# An antibody interface around a loop asparagine

An asparagine sits in a loop just beyond a helix of our target, a bacterial dinitrogenase iron-molybdenum cofactor biosynthesis domain-containing protein. Its amide can both donate and accept hydrogen bonds, while the glycine before it leaves a stretch of backbone open to approach. The binder is an antibody Fv. All structures and binding effects here are computed estimates that await experimental confirmation.

Target sequence: MKIVIISKAEYVAPRFDLATEVTIYSVISGRTKGEPRTVLLPGPSGDDLCGLILKEDANMIVCGGIEEEHYQYLVWKKIKVVDRVIGKTADVLSLALAGNLQAGAIVRGEVDGGSEK

Starting design: VH: DVQLQESGPSLVKPSQTLSLTCSVTGDSIDNNYWSWIRKFPGNRLEYMGFVNDIGMIFYNPSLKSRISITRDTSKNQYYLDLNSVTTEDTATYYCANNNSPYWGQGTLVTVSA VL: DIVLTQSPATLSVTPGNSVSLSCRASQSVSTFLHWYQQKSHESPRLLIKYASTRLSGIPSRFSGSGSGTDFTLSINSVETEDFGMYFCQQTKELPRTFGGGTKLEIK

Folding the sequences together gives this model.
Amino acid sequence: MKIVIISKAEYVAPRFDLATEVTIYSVISGRTKGEPRTVLLPGPSGDDLCGLILKEDANMIVCGGIEEEHYQYLVWKKIKVVDRVIGKTADVLSLALAGNLQAGAIVRGEVDGGSEK
Amino acid sequence: DVQLQESGPSLVKPSQTLSLTCSVTGDSIDNNYWSWIRKFPGNRLEYMGFVNDIGMIFYNPSLKSRISITRDTSKNQYYLDLNSVTTEDTATYYCANNNSPYWGQGTLVTVSA
Amino acid sequence: DIVLTQSPATLSVTPGNSVSLSCRASQSVSTFLHWYQQKSHESPRLLIKYASTRLSGIPSRFSGSGSGTDFTLSINSVETEDFGMYFCQQTKELPRTFGGGTKLEIK
């Protein structure tokens, strides 16, 4: 099974239609298998990104903002889309594997030292 | 409203396979995460595993590969099979939706000779 | 596995008084900590998600706080319907794990 994160370096890319990078995770029983694979596009294209997602046989994608046209296309192709996600790919992946990643998630790292009480 | 209902035998002999069905109404099992959780005598809860809408599966390693969770979308049901049971598997078994925390009423399964 | 330790194991209270229930994690779970209530012969009911977010329909006397490893469920002015078991659950990492529970009972 494959989870694809639309990425920009170590973060979820803010915009699907401007992204040129995906990180592909093979998943078995709640864990990644092997090293993640990074694939680059020659330039930003939402249509080409959808094509890449299909070619990679993705079961689920994680992205930032996505246009309704591309969202509906991927859903029509039976790909789960978790959109409007903000955070580091490692943290976001951990939540996805744990079944605790929802659309609109803002995934913060460790609290930076202030008391939140 | 989403409703979950466990069904299956209440008594299973040691070394047999415990088989339970969760029937879901009010939502399709092609949405969300669908899990099995058990509560032992003495109030200890154990998360057994899940199957989700894209066919992703997780099994708790504590069950040592004895567990299988499957689904039948045409019946809107998902299933628990727990192989090679012992008396330590006596518990109340719940099916549940992970992301909208709807739980079944639970079914007590006793493993006894 | 992340171990969740709940204390006290049993808490006796007179209705109208306020209580706090503790849940401590063996490692940080950030805010991925949830509180359930389970009354006798009922299924668990989710009260608080993500440490502090009360679910719709849950009375305002219930509140949650904390992050990282220390979490608290507070019940202001306990009512007779509040007696039962309370469990914390973490969802930061698989397997999801539960605390051992706190029994809230009438004094």
């Amino acid at each position: 099974m494959k989870i694809v994160i639309i990425s920009k370096a170590e973060y979820v890319a803010p915009r699907f239609d401007l992204a040129t990078e995906v990180t592909i995770y093979s998943v078995i029983s709640g864990r990644t298998k092997g090293e993640p694979r990074t694939v680059l596009l020659p330039g930003p294209s939402g249509d080409d990104l959808c094509g890449l997602i299909l070619k990679e046989d993705a079961n689920m994608i994680v992205c930032g903002g996505i246009e309704e046209e591309h969202y509906q296309y991927l859903v029509w192709k039976k790909i789960k889309v978790v959109d409007r996600v903000i955070g580091k790919t490692a943290d976001v992946l951990s939540l996805a594997l744990a079944g605790n990643l929802q659309a609109g998630a803002i995934v913060r790292g460790e609290v930076d030292g202030g008391s939140e009480k | 409203d989403v409703q979950l209902q466990e069904s299956g035998p209440s008594l299973v002999k040691p070394s047999q396979t415990l088989s339970l069905t969760c029937s879901v109404t009010g939502d399709s099992i092609d949405n969300n995460y669908w899990s099995w959780i058990r509560k032992f005598p003495g109030n200890r809860l154990e998360y057994m595993g899940f199957v989700n809408d894209i066919g992703m599966i997780f099994y708790n390693p504590s069950l040592k590969s004895r567990i299988s969770i499957t689904r039948d979308t045409s019946k809107n049901q998902y299933y628990l099979d727990l192989n090679s049971v012992t008396t330590e598997d006596t518990a109340t078994y719940y099916c549940a939706n992970n992301n909208s925390p709807y739980w079944g009423q639970g079914t007590l399964v006793t493993v006894s000779a | 596995d992340i171990v969740l330790t709940q204390s006290p194991a049993t808490l006796s209270v007179t209705p109208g008084n306020s209580v706090s229930l503790s849940c401590r994690a063996s490692q940080s779970v950030s805010t991925f900590l949830h509180w359930y209530q389970q009354k006798s012969h009922e299924s668990p009911r989710l009260l608080i998600k993500y440490a502090s977010t009360r679910l719709s329909g849950i009375p305002s006397r219930f509140s949650g706080s904390g992050s990282g490893t220390d979490f608290t469920l507070s019940i202001n002015s306990v009512e007779t319907e509040d007696f039962g078991m309370y469990f914390c659950q973490q969802t930061k990492e698989l397997p999801r794990t539960f605390g051992g529970g706190t029994k809230l009972e009438i004094k």

The prefixes H: and L: mark the binder's heavy and light chains, and target residues have no prefix. Numbering is sequential along each chain and follows no antibody scheme.

At the start, L:Tyr50 and L:Thr91 hydrogen-bond to that asparagine, Asn100, and L:Arg96 bonds to the backbone of Ala98 and Gly99. H:Tyr33 rests on Gly99, while L:Phe32 and L:Leu94 meet the helix. CDR-H2 reaches the target's strands, where H:Asp53 forms a salt bridge with Lys80. Each mutant is made from, and compared with, the baseline, meaning the best design so far.

## The Gly99–Asn100 loop and the rim at Ser29

Following H:Ile57Leu/L:Thr91Leu, the complex is predicted to be about equally stable. Either side chain at H:57 only grazes Ser29 and Gly30. In CDR-L3, the new leucine lacks threonine's hydroxyl, but it packs against Asn100 and bonds to it through the backbone, while L:Arg96 loses its bond to Gly99. Gains and losses may cancel, and the baseline stays.

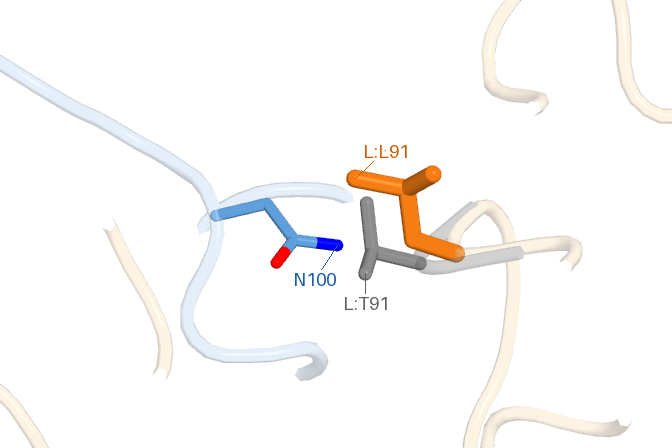
L:Thr91Leu beside Asn100, with the old side chain gray, the new one orange and the target blue. These views use one predicted model apiece and draw its polar contacts as dashes; the text goes by what most predictions agree on, which may be fewer bonds.

H:Tyr33Asp is likely detrimental to binding, relative to the baseline. The CDR-H1 tyrosine lies against Gly99, whereas the mutant has no reliable placement on the target. Glycine lets a flat ring come close to the backbone, and a short, charged side chain is probably a poor substitute.

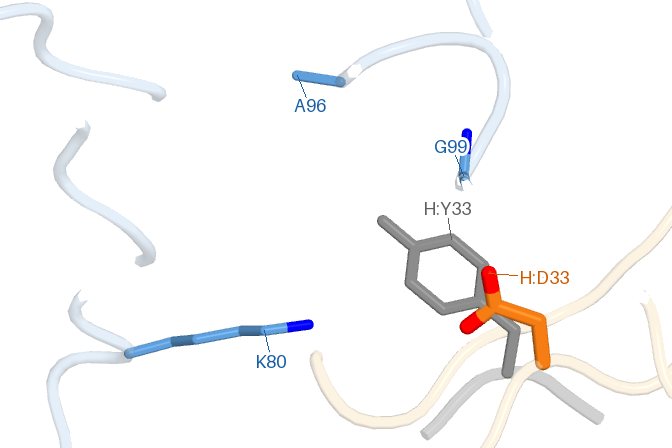
H:Tyr33Asp with Lys80, Ala96 and Gly99.

With H:Tyr33Asn, the predicted affinity falls, and the binding geometry is again uncertain. Asparagine is about the size of aspartate but neutral, so charge alone cannot explain both results. Losing the ring over Gly99 is the more plausible shared cause.

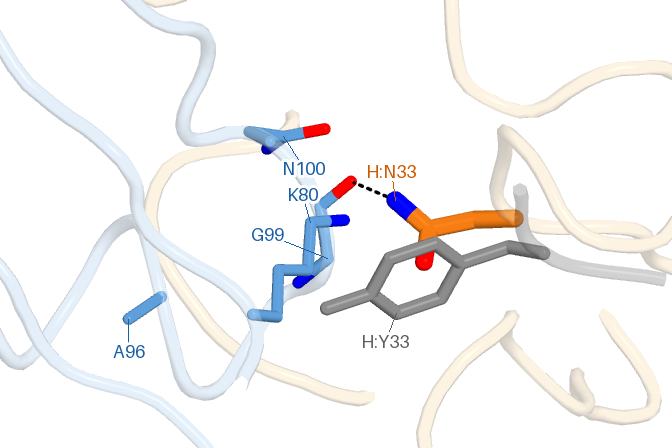
H:Tyr33Asn with Lys80, Ala96, Gly99 and Asn100.

The H:Phe58Asn/L:Thr91Ser mutant's computed affinity is lower than the baseline's. H:Phe58 originally just brushes Ser29 and Gly30, and L:Thr91 bonds to Asn100. Serine keeps a hydroxyl but gives up a methyl group, and asparagine removes an aromatic surface. With no dependable structure and both changes made together, neither can be singled out.

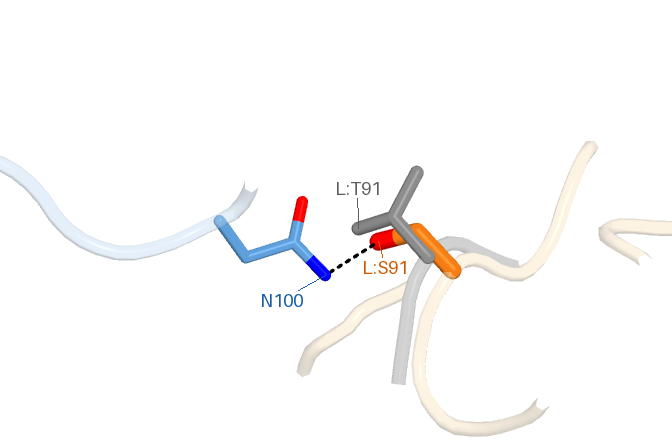
L:Thr91Ser beside Asn100.

Following H:Phe58Arg, the modelled complex is less stable, and its arrangement is unresolved. The phenylalanine's faint contact with Ser29 and Gly30 hardly explains this. Its ring may help support CDR-H2 in a way that a flexible, charged chain cannot.

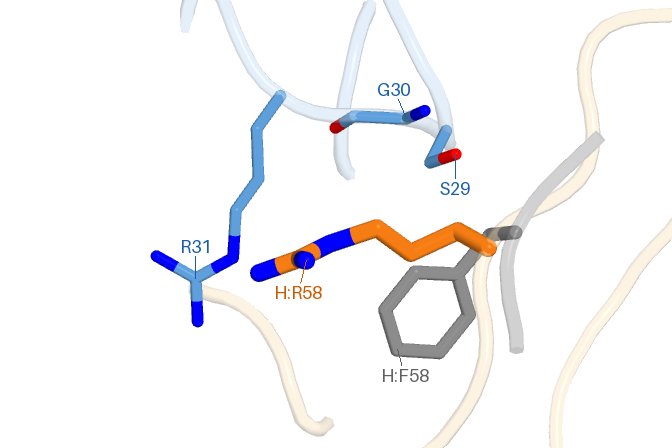
H:Phe58Arg with Ser29, Gly30 and Arg31.

H:Tyr33His/H:Ile57Thr is expected to be detrimental to binding. No trustworthy contacts emerge to compare with the original packing on Gly99 and the light touch at Ser29 and Gly30. Histidine's smaller, more polar ring may cover the glycine less well, although the threonine could also contribute.

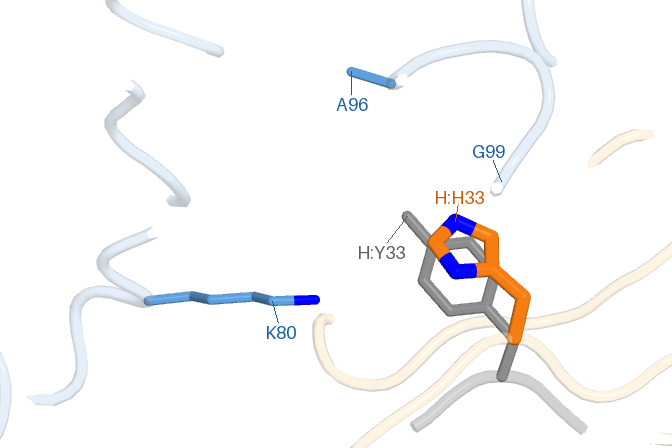
H:Tyr33His with Lys80, Ala96 and Gly99.

## The strands beneath CDR-H2

With H:Ile54Gln, the computed affinity falls. Isoleucine nestles among Met1, Asn59, Met60 and Lys80, while the glutamine mutant cannot be positioned with confidence. The methionines and the lysine's hydrocarbon stem make a largely nonpolar surface, which probably suits a flexible amide poorly. The starting design remains the baseline.

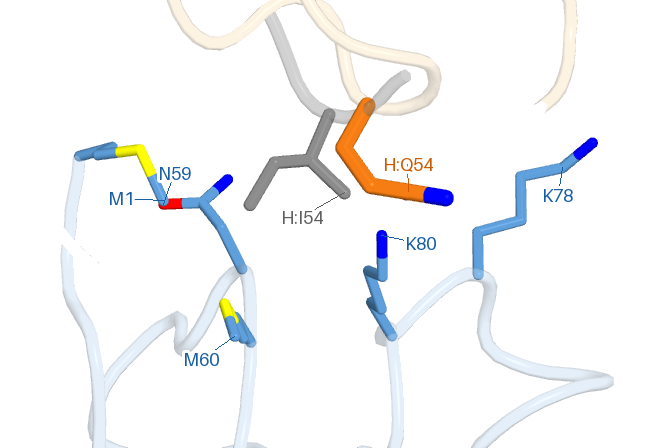
H:Ile54Gln with Met1, Asn59, Met60, Lys78 and Lys80.

## The light chain along the helix

The L:Phe32Tyr/L:Glu93Asp mutant's predicted affinity is higher than the baseline's. In CDR-L1, tyrosine keeps phenylalanine's packing against Leu95 and extends it to Asn100. In CDR-L3, glutamate has no lasting contact, and the shorter aspartate just reaches Ser94. A ring with a polar tip plausibly suits the boundary between a leucine and an amide, but this pair does not separate the contributions. Both substitutions are carried forward.

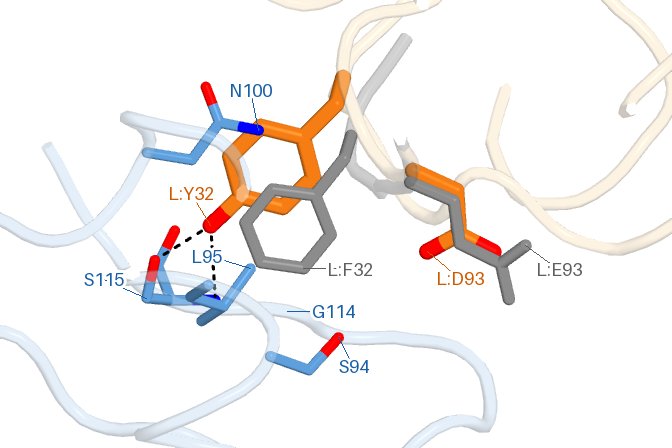
L:Phe32Tyr/L:Glu93Asp with target residues including Ser94, Leu95 and Asn100.

Following L:Leu94Pro, the complex is predicted to be more stable. In this baseline the leucine packs only against Ala98, whereas proline fits against Ser94, Leu97 and Ala98. Its ring restricts the backbone and may hold CDR-L3 in a shape that matches the helix.

The wider interface shifts too. H:Phe50 gains packing with Gly99, H:Phe58 with Gly30 and L:Thr91 with Asn100, while H:Ile54 leaves Met1 and Met60. The proline joins the baseline.

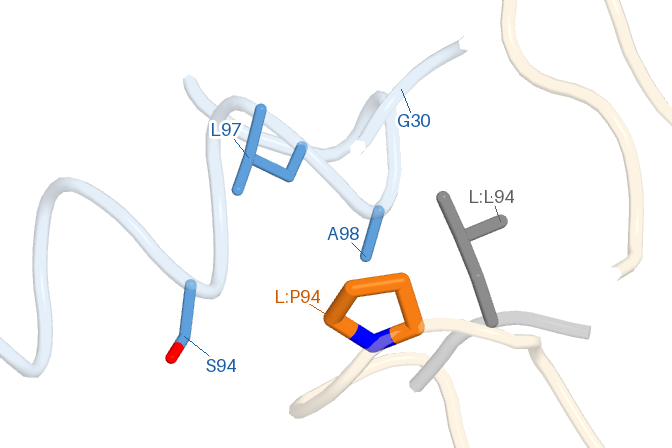
L:Leu94Pro with Gly30, Ser94, Leu97 and Ala98.

## From the end of the helix to Lys80

H:Phe50Ala is predicted to be strongly detrimental to binding. The CDR-H2 phenylalanine covers Gly99, but alanine keeps no steady contact with the target. Removing the ring probably leaves a gap, which new packing between H:Met56 and Ile3 does not make up for.

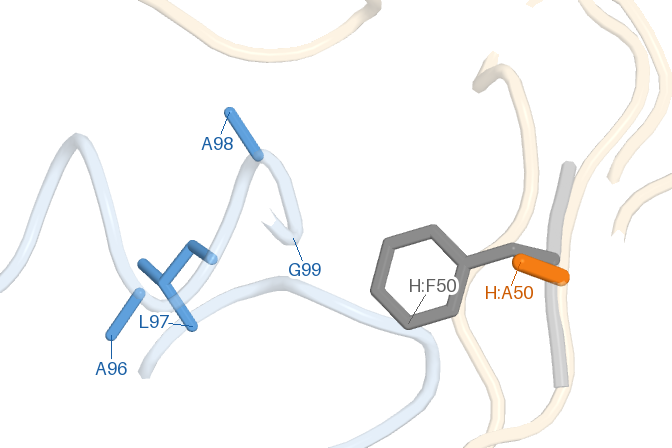
H:Phe50Ala with Ala96, Leu97, Ala98 and Gly99.

With H:Ile54Phe/L:Tyr50Phe, the modelled affinity falls sharply. At H:54, phenylalanine keeps the contact with Lys80 and adds Asn59 and Met60. In CDR-L2, removing the tyrosine hydroxyl abolishes a hydrogen bond to Asn100 and leaves the ring scarcely in contact. The lost bond is a plausible cause, though neither substitution is tested alone. Notice that added packing does not guarantee a better design.

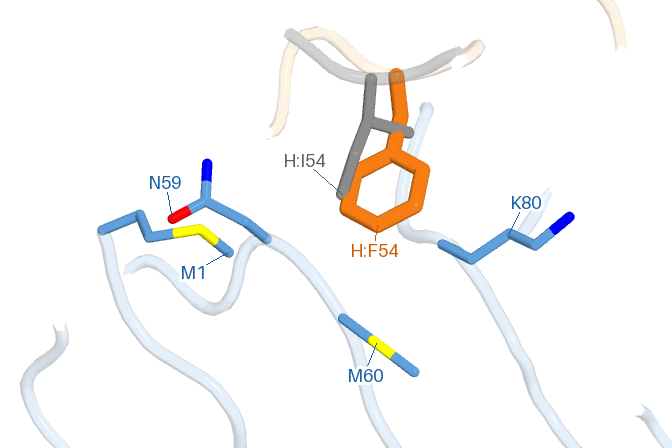
H:Ile54Phe with Met1, Asn59, Met60 and Lys80.

The L:Pro94Val mutant's expected affinity is lower than the baseline's. Valine retains Ala98 and reaches Gly30, but gives up Ser94 and Leu97. New backbone hydrogen bonds, from H:Tyr59 to Ser29 and from L:Lys92 to Ser94, do not compensate. Since leucine and valine both trail proline, its shape or rigidity seems to matter more than hydrophobicity alone.

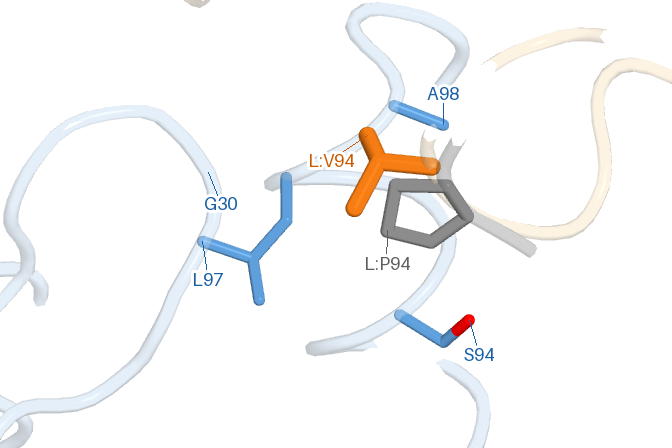
L:Pro94Val with Gly30, Ser94, Leu97 and Ala98.

Following H:Phe50Leu/H:Ile57Ser, the computed stability of the complex is about the same. Leucine only skims Ala98 and Gly99, and serine trades a faint contact with Ser29 and Gly30 for one with Met1. H:Phe58 leaves Gly30, but H:Tyr33 gains a hydrogen bond to Lys80 and H:Met56 settles against Asn59 and Met60. Leucine may preserve bulk that alanine lacks, or these gains may mask a cost. Neither substitution is kept.

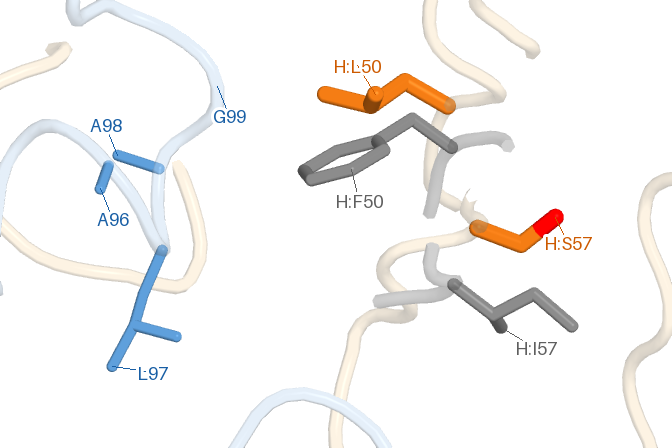
H:Phe50Leu/H:Ile57Ser with Ala96, Leu97, Ala98 and Gly99.

H:Ile54Tyr is predicted to be strongly beneficial for binding. Where isoleucine now meets only Lys80, tyrosine lies along Lys78, Ile79 and Lys80. H:Phe50 also gains packing with Leu97 and Ala98, and H:Met56 with Asn59.

Lysines offer nonpolar stems with charged ends, which may suit a broad ring bearing a hydroxyl. Glutamine supplies polarity without the ring. The earlier phenylalanine comes paired with a light-chain change, so it cannot tell us whether the hydroxyl is needed. H:Tyr54 enters the baseline.

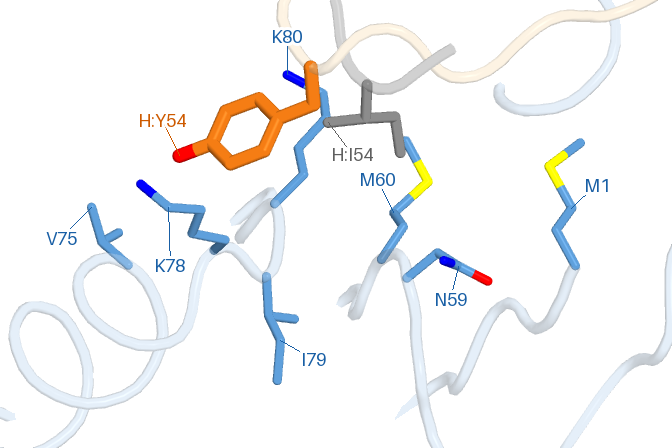
H:Ile54Tyr with target residues including Asn59, Lys78, Ile79 and Lys80.

## The CDR1 loops and their neighbours

With L:Tyr32Phe, the predicted affinity falls steeply. The tyrosine packs against Leu95 in this baseline, and without its hydroxyl the binder has no well-defined position. This reversal isolates L:32 and suggests that it contributes to the earlier gain with L:Glu93Asp. The contacts do not explain the size of the effect, since the hydroxyl shows no hydrogen bond to the target.

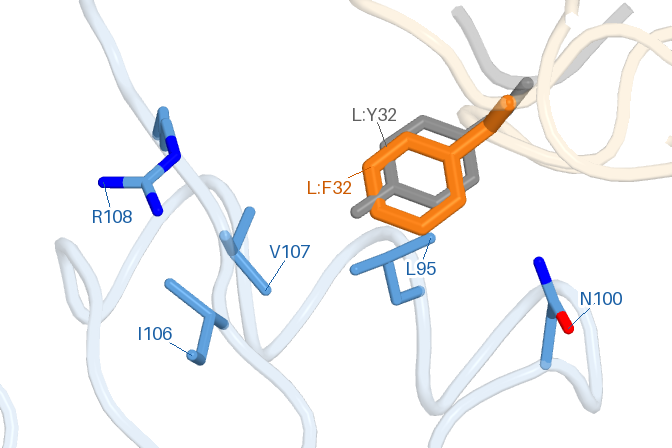
L:Tyr32Phe with Leu95, Asn100, Ile106, Val107 and Arg108.

The L:Ser30Asn/L:Thr91Ile mutant's computed affinity is far lower than the baseline's. L:Ser30 merely grazes Arg108, whereas L:Thr91 both bonds to and packs against Asn100, and the mutant's own contacts are too uncertain to read. Isoleucine removes the hydroxyl, but so does the leucine tolerated in an earlier pair. Its extra bulk on a branch near the backbone may fit badly, or the change at L:30 may be responsible.

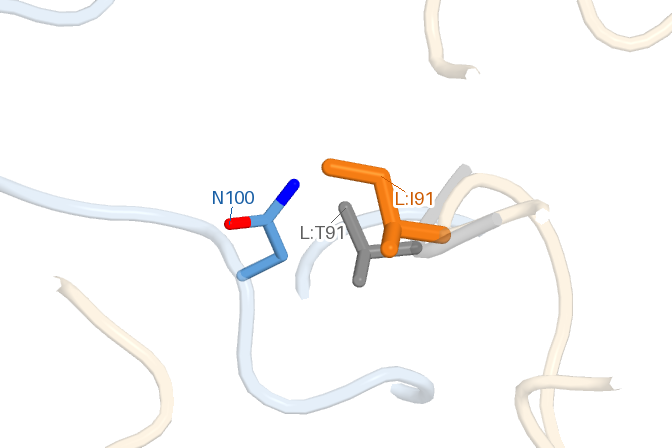
L:Thr91Ile beside Asn100.

Following H:Ile29Val, the modelled complex is much less stable. Neither side chain holds a contact with the target, and L:Thr91 even gains a backbone hydrogen bond to Asn100, so the contacts offer no explanation. This CDR-H1 position often points into the antibody, where a shorter side chain could loosen the loop carrying H:Tyr33.

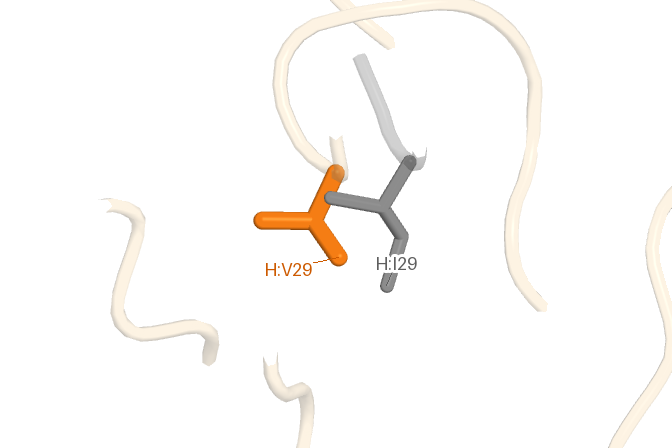
H:Ile29Val, with no target residue near enough to be drawn.

## The whole interface

The best design overall carries H:Ile54Tyr/L:Phe32Tyr/L:Glu93Asp/L:Leu94Pro. It is predicted to bind far better than the starting design, and its interface is modelled with confidence.

Final design: VH: DVQLQESGPSLVKPSQTLSLTCSVTGDSIDNNYWSWIRKFPGNRLEYMGFVNDYGMIFYNPSLKSRISITRDTSKNQYYLDLNSVTTEDTATYYCANNNSPYWGQGTLVTVSA VL: DIVLTQSPATLSVTPGNSVSLSCRASQSVSTYLHWYQQKSHESPRLLIKYASTRLSGIPSRFSGSGSGTDFTLSINSVETEDFGMYFCQQTKDPPRTFGGGTKLEIK

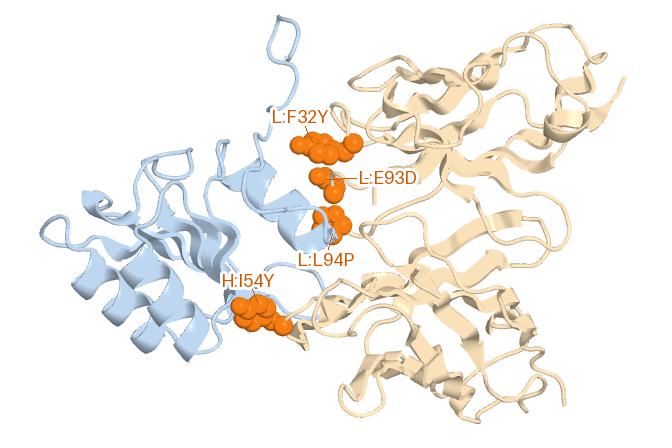
The final complex, with the target pale blue, the binder pale orange and side chains that differ from the start as orange spheres.

Around Gly99 and Asn100, the predictions favor broad side chains over the glycine and hydrogen-bonding partners beside it. Tyrosine at H:33 and a large nonpolar residue at H:50 provide the cover. The hydroxyl-bearing L:Tyr50 and L:Thr91 engage Asn100, and L:Arg96 bonds to the backbone of Ala98 and Gly99.

Along the helix, they favor proline at L:94 and tyrosine at L:32. In the final model these are accompanied by a hydrogen bond from L:Asp93 to Ser94 and a salt bridge from L:Lys92 to Asp91. On the strand side, they favor tyrosine at H:54 against Lys78 through Lys80, flanked by the H:Asp53 salt bridge and the packing of H:Met56.

The predictions argue against smaller polar residues at H:33, alanine at H:50, glutamine at H:54, arginine at H:58 and branched aliphatic residues at L:94. They also discourage removing the hydroxyl of L:Tyr32 and, less certainly, that of L:Tyr50. Even H:Ile29 is best left in place, since a residue can matter to predicted binding without steadily touching the target.